The target is a DUF1798 family protein from Bacillales, or possibly one domain of it.

Target sequence: MLNLIEKTERLLSVCEECLNRLPAMRELDREPDFFTEVKPYADTNHKLLDEWTEEVKSWIRHEKPKYVHFHQIDSLNDSMKQFIVQSFYAKTGKKRFILSINSATYTFKTVLEALGKESDE

The starting design was a 92-residue minibinder: GSIRERAAELLREGGGSIDASQLYVLLMSDADELEDRILDAVSPEELARAAAELNRKKNEVVELMLSWPPDPPRFDEAVVQEYVRRYEEIMQ

Modelled complex:
Amino acid sequence: MLNLIEKTERLLSVCEECLNRLPAMRELDREPDFFTEVKPYADTNHKLLDEWTEEVKSWIRHEKPKYVHFHQIDSLNDSMKQFIVQSFYAKTGKKRFILSINSATYTFKTVLEALGKESDE
Amino acid sequence: GSIRERAAELLREGGGSIDASQLYVLLMSDADELEDRILDAVSPEELARAAAELNRKKNEVVELMLSWPPDPPRFDEAVVQEYVRRYEEIMQ
Repeated sequence: MLNLIEKTERLLSVCEECLNRLPAMRELDREPDFFTEVKPYADTNHKLLDEWTEEVKSWIRHEKPKYVHFHQIDSLNDSMKQFIVQSFYAKTGKKRFILSINSATYTFKTVLEALGKESDE
Repeated sequence: GSIRERAAELLREGGGSIDASQLYVLLMSDADELEDRILDAVSPEELARAAAELNRKKNEVVELMLSWPPDPPRFDEAVVQEYVRRYEEIMQ
């Protein structure tokens, strides 16, 4: 079982994977297989994201970090579930996709920094 | 054209069926176009609320597609039309 810091780091790497996948899919000559490629990846990472979301919200309620709010977490959950699937499809609009991932990356890094400060002695 | 016209075209090209990736791209391309039109038309005061609502609806479409059982691997016209109908209900 991953702790909250480890889950946040894993989700950051998922953001990077998605950002790299779209250009790769645009260069590939074959389409993804929805049931063997897209759905397993989405199911795995959507579950991780939901677990992270519940744990981060609990952390916010208890520790009340200064720059992390429920609205940011809800917005991130919604947009990340979309761009995880979108990253497989060459027809995805590039600008909106990159903006969504950059926003998610910023939020994950903000959370990670706040979690690191709590452990700082 | 309309999403039903585009679905019919995909079905003809596929000999009466399409796969799940084609259905996903069909639905989400339509949702993105609709989102662009709606957000271009709302006032600045309503922009945040409208964007959040559309984002939630698009998530429902993603969940609809992810809930699909892996068998059968292709979608005939009747199934495609049912998914389009459910999509239209979500996006209203």

The site on the target is mostly helical. It includes aromatic residues (F34, F35, Y89), a polar stretch (D78, K81, Q82, Q86), an acidic loop residue (E31) and a basic side chain (R96). All structures here were modelled, and all binding outcomes were predicted from them rather than measured. Each variant was made by swapping binder residues in the parent, meaning the best design up to that point.

## Variant 1: K58Q+L66N+P70A

Carrying K58Q+L66N+P70A, the binder was predicted to bind far more weakly than the starting design. Binder K58 had rested against target Q82, L66 against target F34, K39 and A42, and P70 against target F35. The variant could not be placed reliably on the target. Lost nonpolar contact is a plausible cause, but no single swap can be blamed.

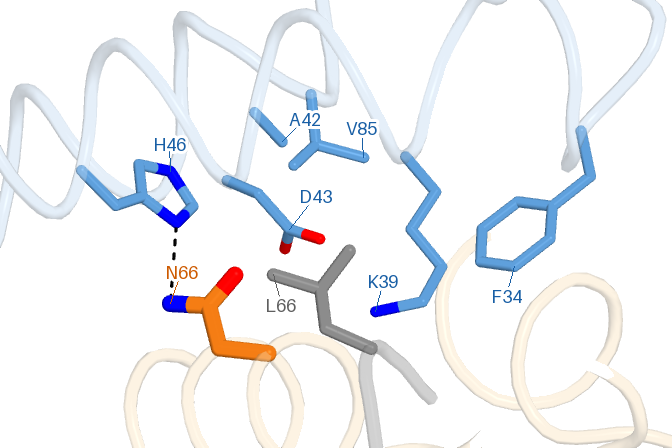
L66N, with the old side chain in gray, the new one in orange, and target residues including F34, K39 and A42 in blue. These views use one predicted model apiece and draw its polar contacts as dashes; the text goes by what most predictions agree on, which may be fewer bonds.

## Variant 2: K58S

What K58S produced was much weaker predicted binding. Serine still touched target Q82 and removed a positive charge near target R96, yet binder D32 lost its salt bridge to that arginine. The long lysine on helix 3 may therefore support the local geometry despite its charge.

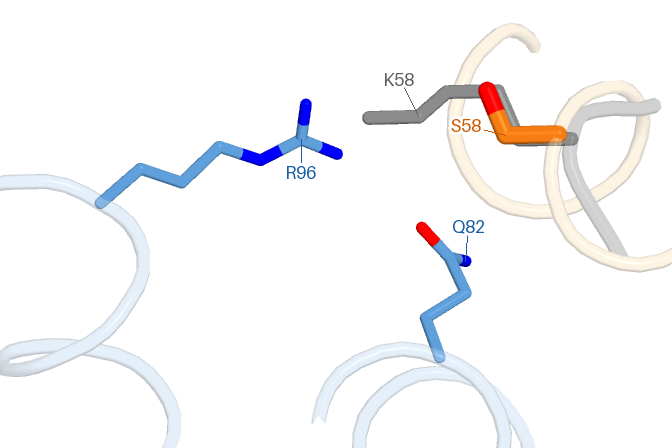
K58S beside target Q82 and R96.

## Variant 3: E35I+K58R

With E35I+K58R, binding was expected to be far poorer. Isoleucine could not replace the salt bridge from binder E35, on helix 2, to target R96, while arginine kept a positive charge nearby. No trustworthy complex emerged to separate these effects.

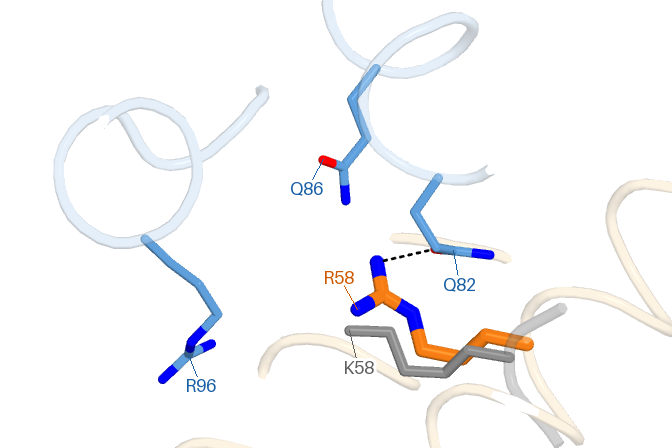
K58R with target Q82, Q86 and R96.

## Variant 4: A20L+D36E+L66F

Predicted binding deteriorated sharply with A20L+D36E+L66F. Binder L20 still met target F34 and F35, but E36 only grazed target R96, where aspartate had formed a salt bridge. Binder F66 reached target V85 but lost the backbone hydrogen bond to target K39. Polar contacts from binder S21, D32 and N55 also disappeared, suggesting that the added bulk shifted the fit.

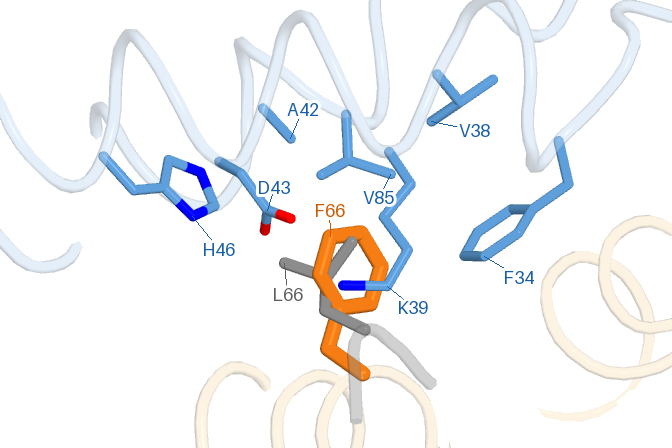
L66F among target F34, K39, A42 and V85.

## Variant 5: D19T

D19T raised predicted affinity. In a binder loop, aspartate had sat close to the likewise negative target E31. Threonine hydrogen-bonded to that glutamate and lay against it, and binder S21 gained contact with it too. Relief of charge repulsion probably helped. This variant became the parent.

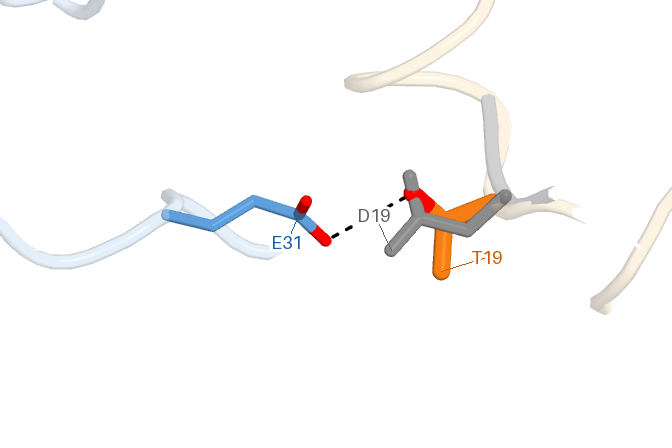
D19T next to target E31.

## Variant 6: T19Y+K58R+V62M

Carrying T19Y+K58R+V62M, the binder formed a far weaker modelled interaction than its parent. Binder T19 had hydrogen-bonded to target E31, K58 had leaned on target Q82, and V62 had lightly brushed target H46, Q82 and V85. Larger side chains may have crowded helix 3, but the variant's placement was too uncertain to tell.

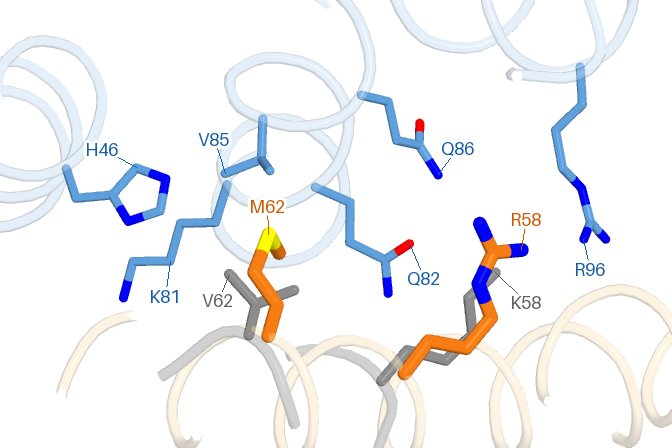
V62M and K58R near target H46, Q82, V85 and R96.

## Variant 7: A20V+D36P

A20V+D36P produced much weaker computed binding. Valine kept alanine's contacts with target F34 and F35, but neighbouring binder S21 lost its hydrogen bond to the backbone of target P32. Proline removed the salt bridge to target R96 and may have distorted helix 2. A new hydrogen bond from binder Y24 to target Q86 did not compensate.

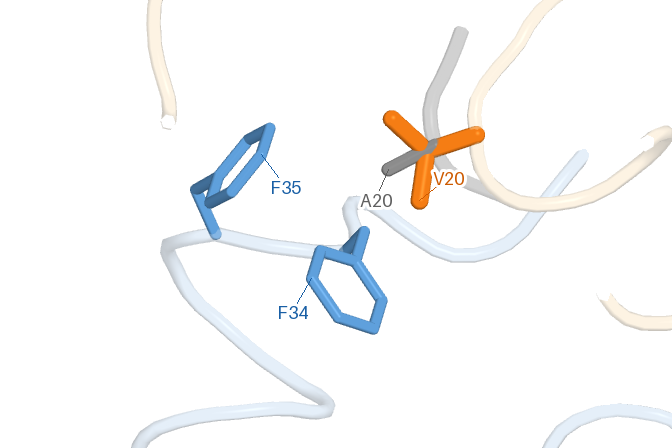
A20V against target F34 and F35.

## Variant 8: A20I+P73E

With A20I+P73E, binding was expected to be poorer. Isoleucine still met target F34 and F35, while loop position 73 lost its faint touch on the latter. Despite gains elsewhere, binder S21 again lost its bond to target P32. That loss accompanied every enlargement of A20, hinting that space there is tight.

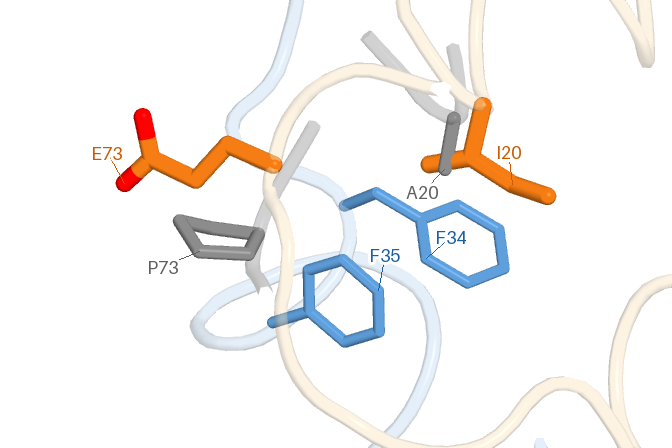
A20I and P73E with target F34 and F35.

## Variant 9: S21T+Q22F+P69V

Predicted binding fell steeply with S21T+Q22F+P69V. Threonine preserved serine's contacts except the hydrogen bond to target Y89. Binder F22, like the glutamine before it, only skimmed target E31, and position 69 lost a marginal contact with target F35. These modest changes do not fully explain so large a drop.

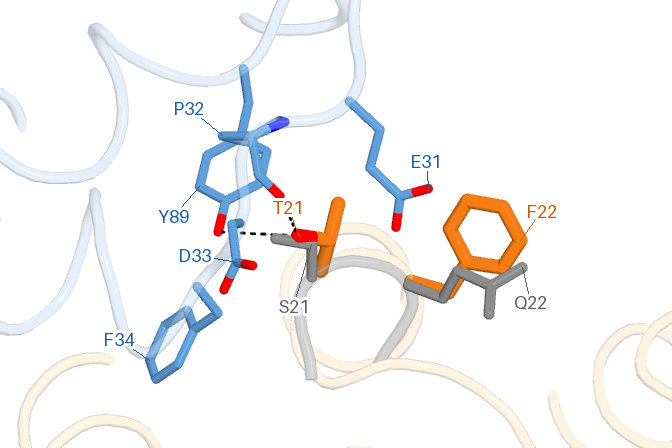
S21T and Q22F near target E31, P32 and Y89.

## Variant 10: S21L+V62S

S21L+V62S lowered predicted affinity greatly. Leucine touched target E31 and P32 but, lacking a hydroxyl, lost serine's hydrogen bonds to target P32 and Y89. Binder position 62 gave up its light contacts, so either swap could have contributed.

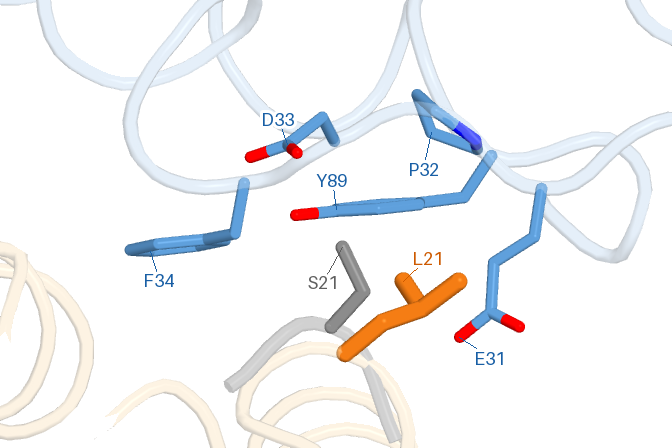
S21L beside target E31, P32 and Y89.

## Variant 11: N59T+W68F+Q81R

Carrying N59T+W68F+Q81R, the binder was predicted to bind more strongly than its parent. On helix 3, T59 kept asparagine's hydrogen bond to the backbone of target D78, though not to its side chain. It also touched target K81 and hydrogen-bonded to target Q82.

Binder loop residue F68 settled against target F34 and F35, whereas tryptophan had only grazed F35. Binder R81 made no lasting contact, so the other swaps are the likelier contributors, though neither was isolated. All three were carried forward.

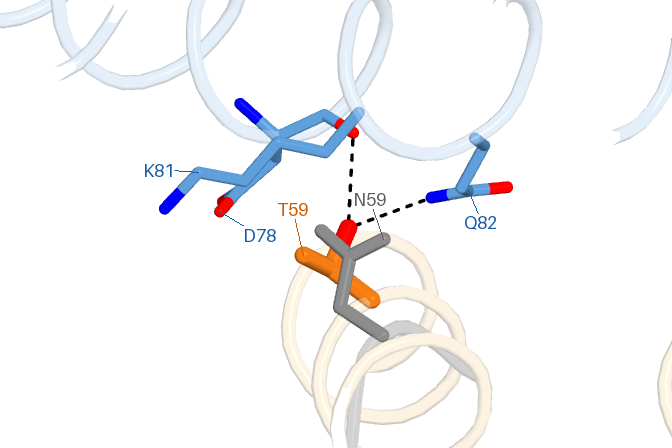
N59T with target D78, K81 and Q82.

## Variant 12: P73I

P73I left computed binding essentially unaltered. Proline and isoleucine both made only glancing contact with target F35, as might be expected of a loop position at the edge of the interface. The parent was kept.

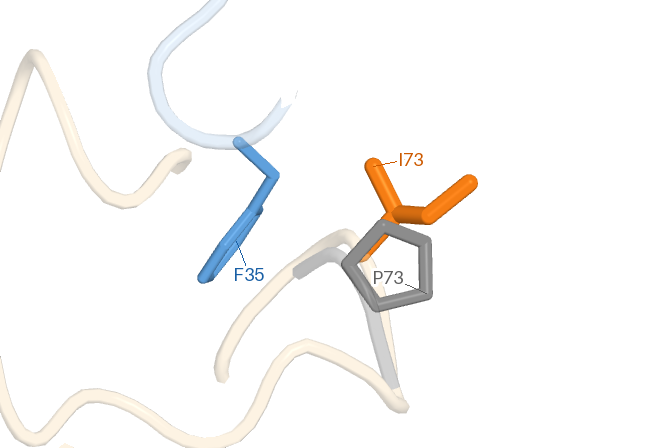
P73I near target F35.

## Variant 13: D36E+N55L

With D36E+N55L, binding was expected to be comparable. Binder position 36 lost its salt bridge to target R96. On helix 3, L55 exchanged asparagine's side-chain hydrogen bonds to target S79 and Q82 for contact with target D78, retaining the backbone bond to Q82. New packing may have offset the polar losses. Neither swap was kept.

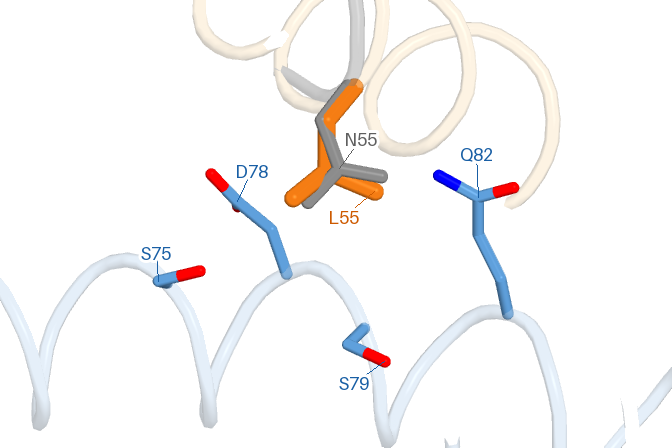
N55L among target D78, S79 and Q82.

## Variant 14: T19Y+Y24V

Predicted binding improved with T19Y+Y24V. Binder Y19 lost threonine's hydrogen bond to target E31, suggesting that avoiding a negative charge there mattered more than the bond. On helix 2, Y24 had lain against target V85 and Y89, whereas valine met target F34 and Y89.

Binder V25 now reached target K91, and binder M28 and D32 engaged target Q86. The smaller residue may have let the helix sit closer, although it was not tested alone. This variant became the parent.

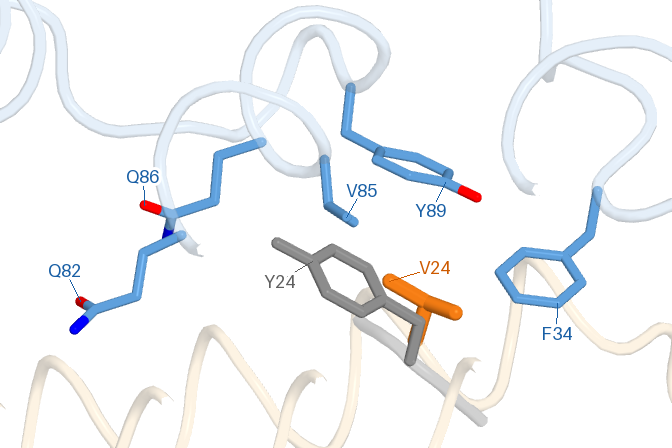
Y24V with target F34, V85, Q86 and Y89.

## Variant 15: V62W+E63D+L66F

V62W+E63D+L66F sent predicted affinity far down. Tryptophan retained valine's contacts with target Q82 and V85, but the shorter D63 lost a salt bridge to target K81. Binder F66 again lacked leucine's backbone bond to target K39. Binder N55 and T59 also lost hydrogen bonds, as though the large rings had displaced helix 3.

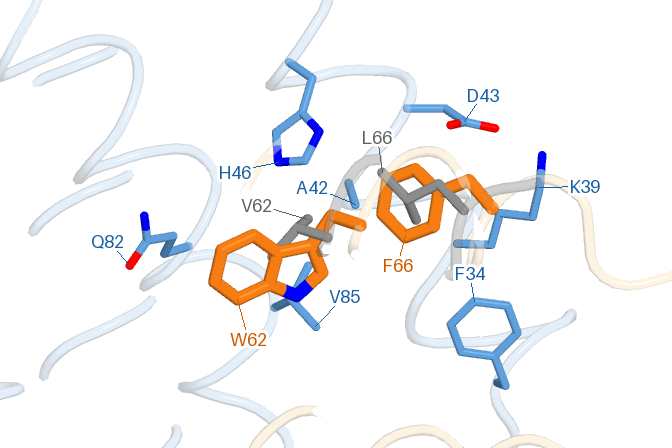
L66F and V62W among target F34, A42, H46, Q82 and V85.

## Variant 16: V24F

Carrying V24F, the binder formed a weaker modelled interaction than its parent. Phenylalanine touched target V85, Q86 and Y89 but gave up valine's contact with target F34, and binder M28 and D32 lost their hold on target Q86. This lone swap supported the idea that a compact side chain suits position 24.

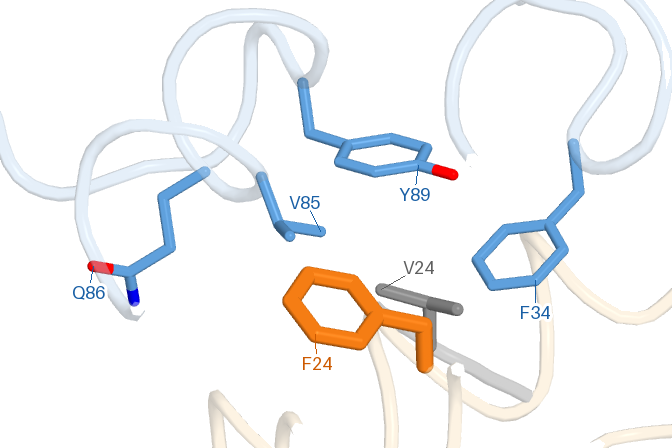
V24F beside target F34, V85, Q86 and Y89.

## Variant 17: Q22S+T59G

What Q22S+T59G produced was much weaker predicted binding. Binder position 22 lost a backbone hydrogen bond to target E31. Glycine scarcely reached target Q82, where threonine had engaged target D78, K81 and Q82, and its flexibility may also have loosened helix 3.

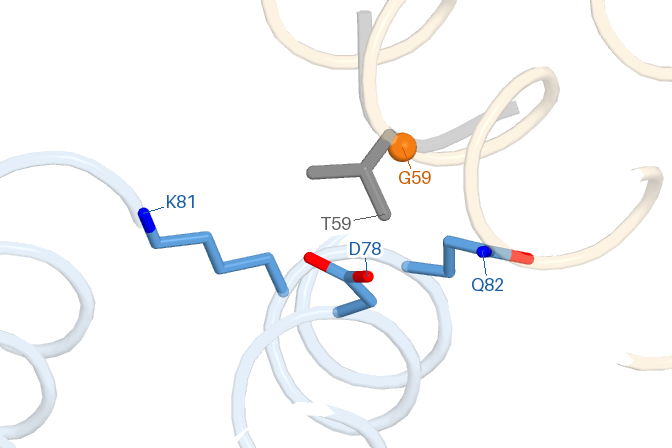
T59G with target D78, K81 and Q82.

## The best design and what the target wants

Variant 14 ranked best overall and was predicted to bind far better than the starting design, from which it differed by D19Y+Y24V+N59T+W68F+Q81R. Its interface was modelled with confidence.

Final sequence: GSIRERAAELLREGGGSIYASQLVVLLMSDADELEDRILDAVSPEELARAAAELNRKKTEVVELMLSFPPDPPRFDEAVVREYVRRYEEIMQ

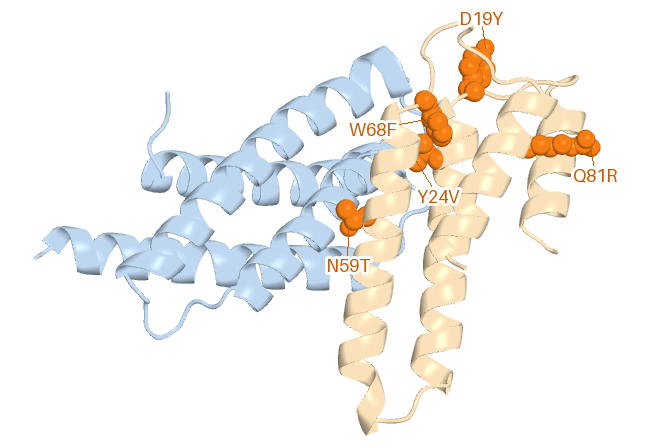
The final complex, with the target in pale blue, the binder in pale orange, and side chains that differ from the start as orange spheres.

Against the target's aromatic residues F34, F35 and Y89, the predictions favored compact side chains on binder helix 2: alanine at 20, a hydrogen-bonding serine at 21 and valine at 24. Binder L66 and F68 completed this nonpolar contact. Near target E31, an uncharged residue was preferred at binder position 19.

Along the target's stretch from D78 to V85, the favored helix 3 carried lysine at 58, threonine at 59, valine at 62 and glutamate at 63. Acidic binder residues D32, E35 and D36 paired with target R96, although D36 and N55 could be replaced together at little predicted cost, as could P73 alone.

The predictions argued most directly against aspartate at 19, phenylalanine at 24 and serine at 58. Combined swaps also cautioned against extra bulk at 20, 21, 62 and 66, and against proline or glycine within the contacting helices.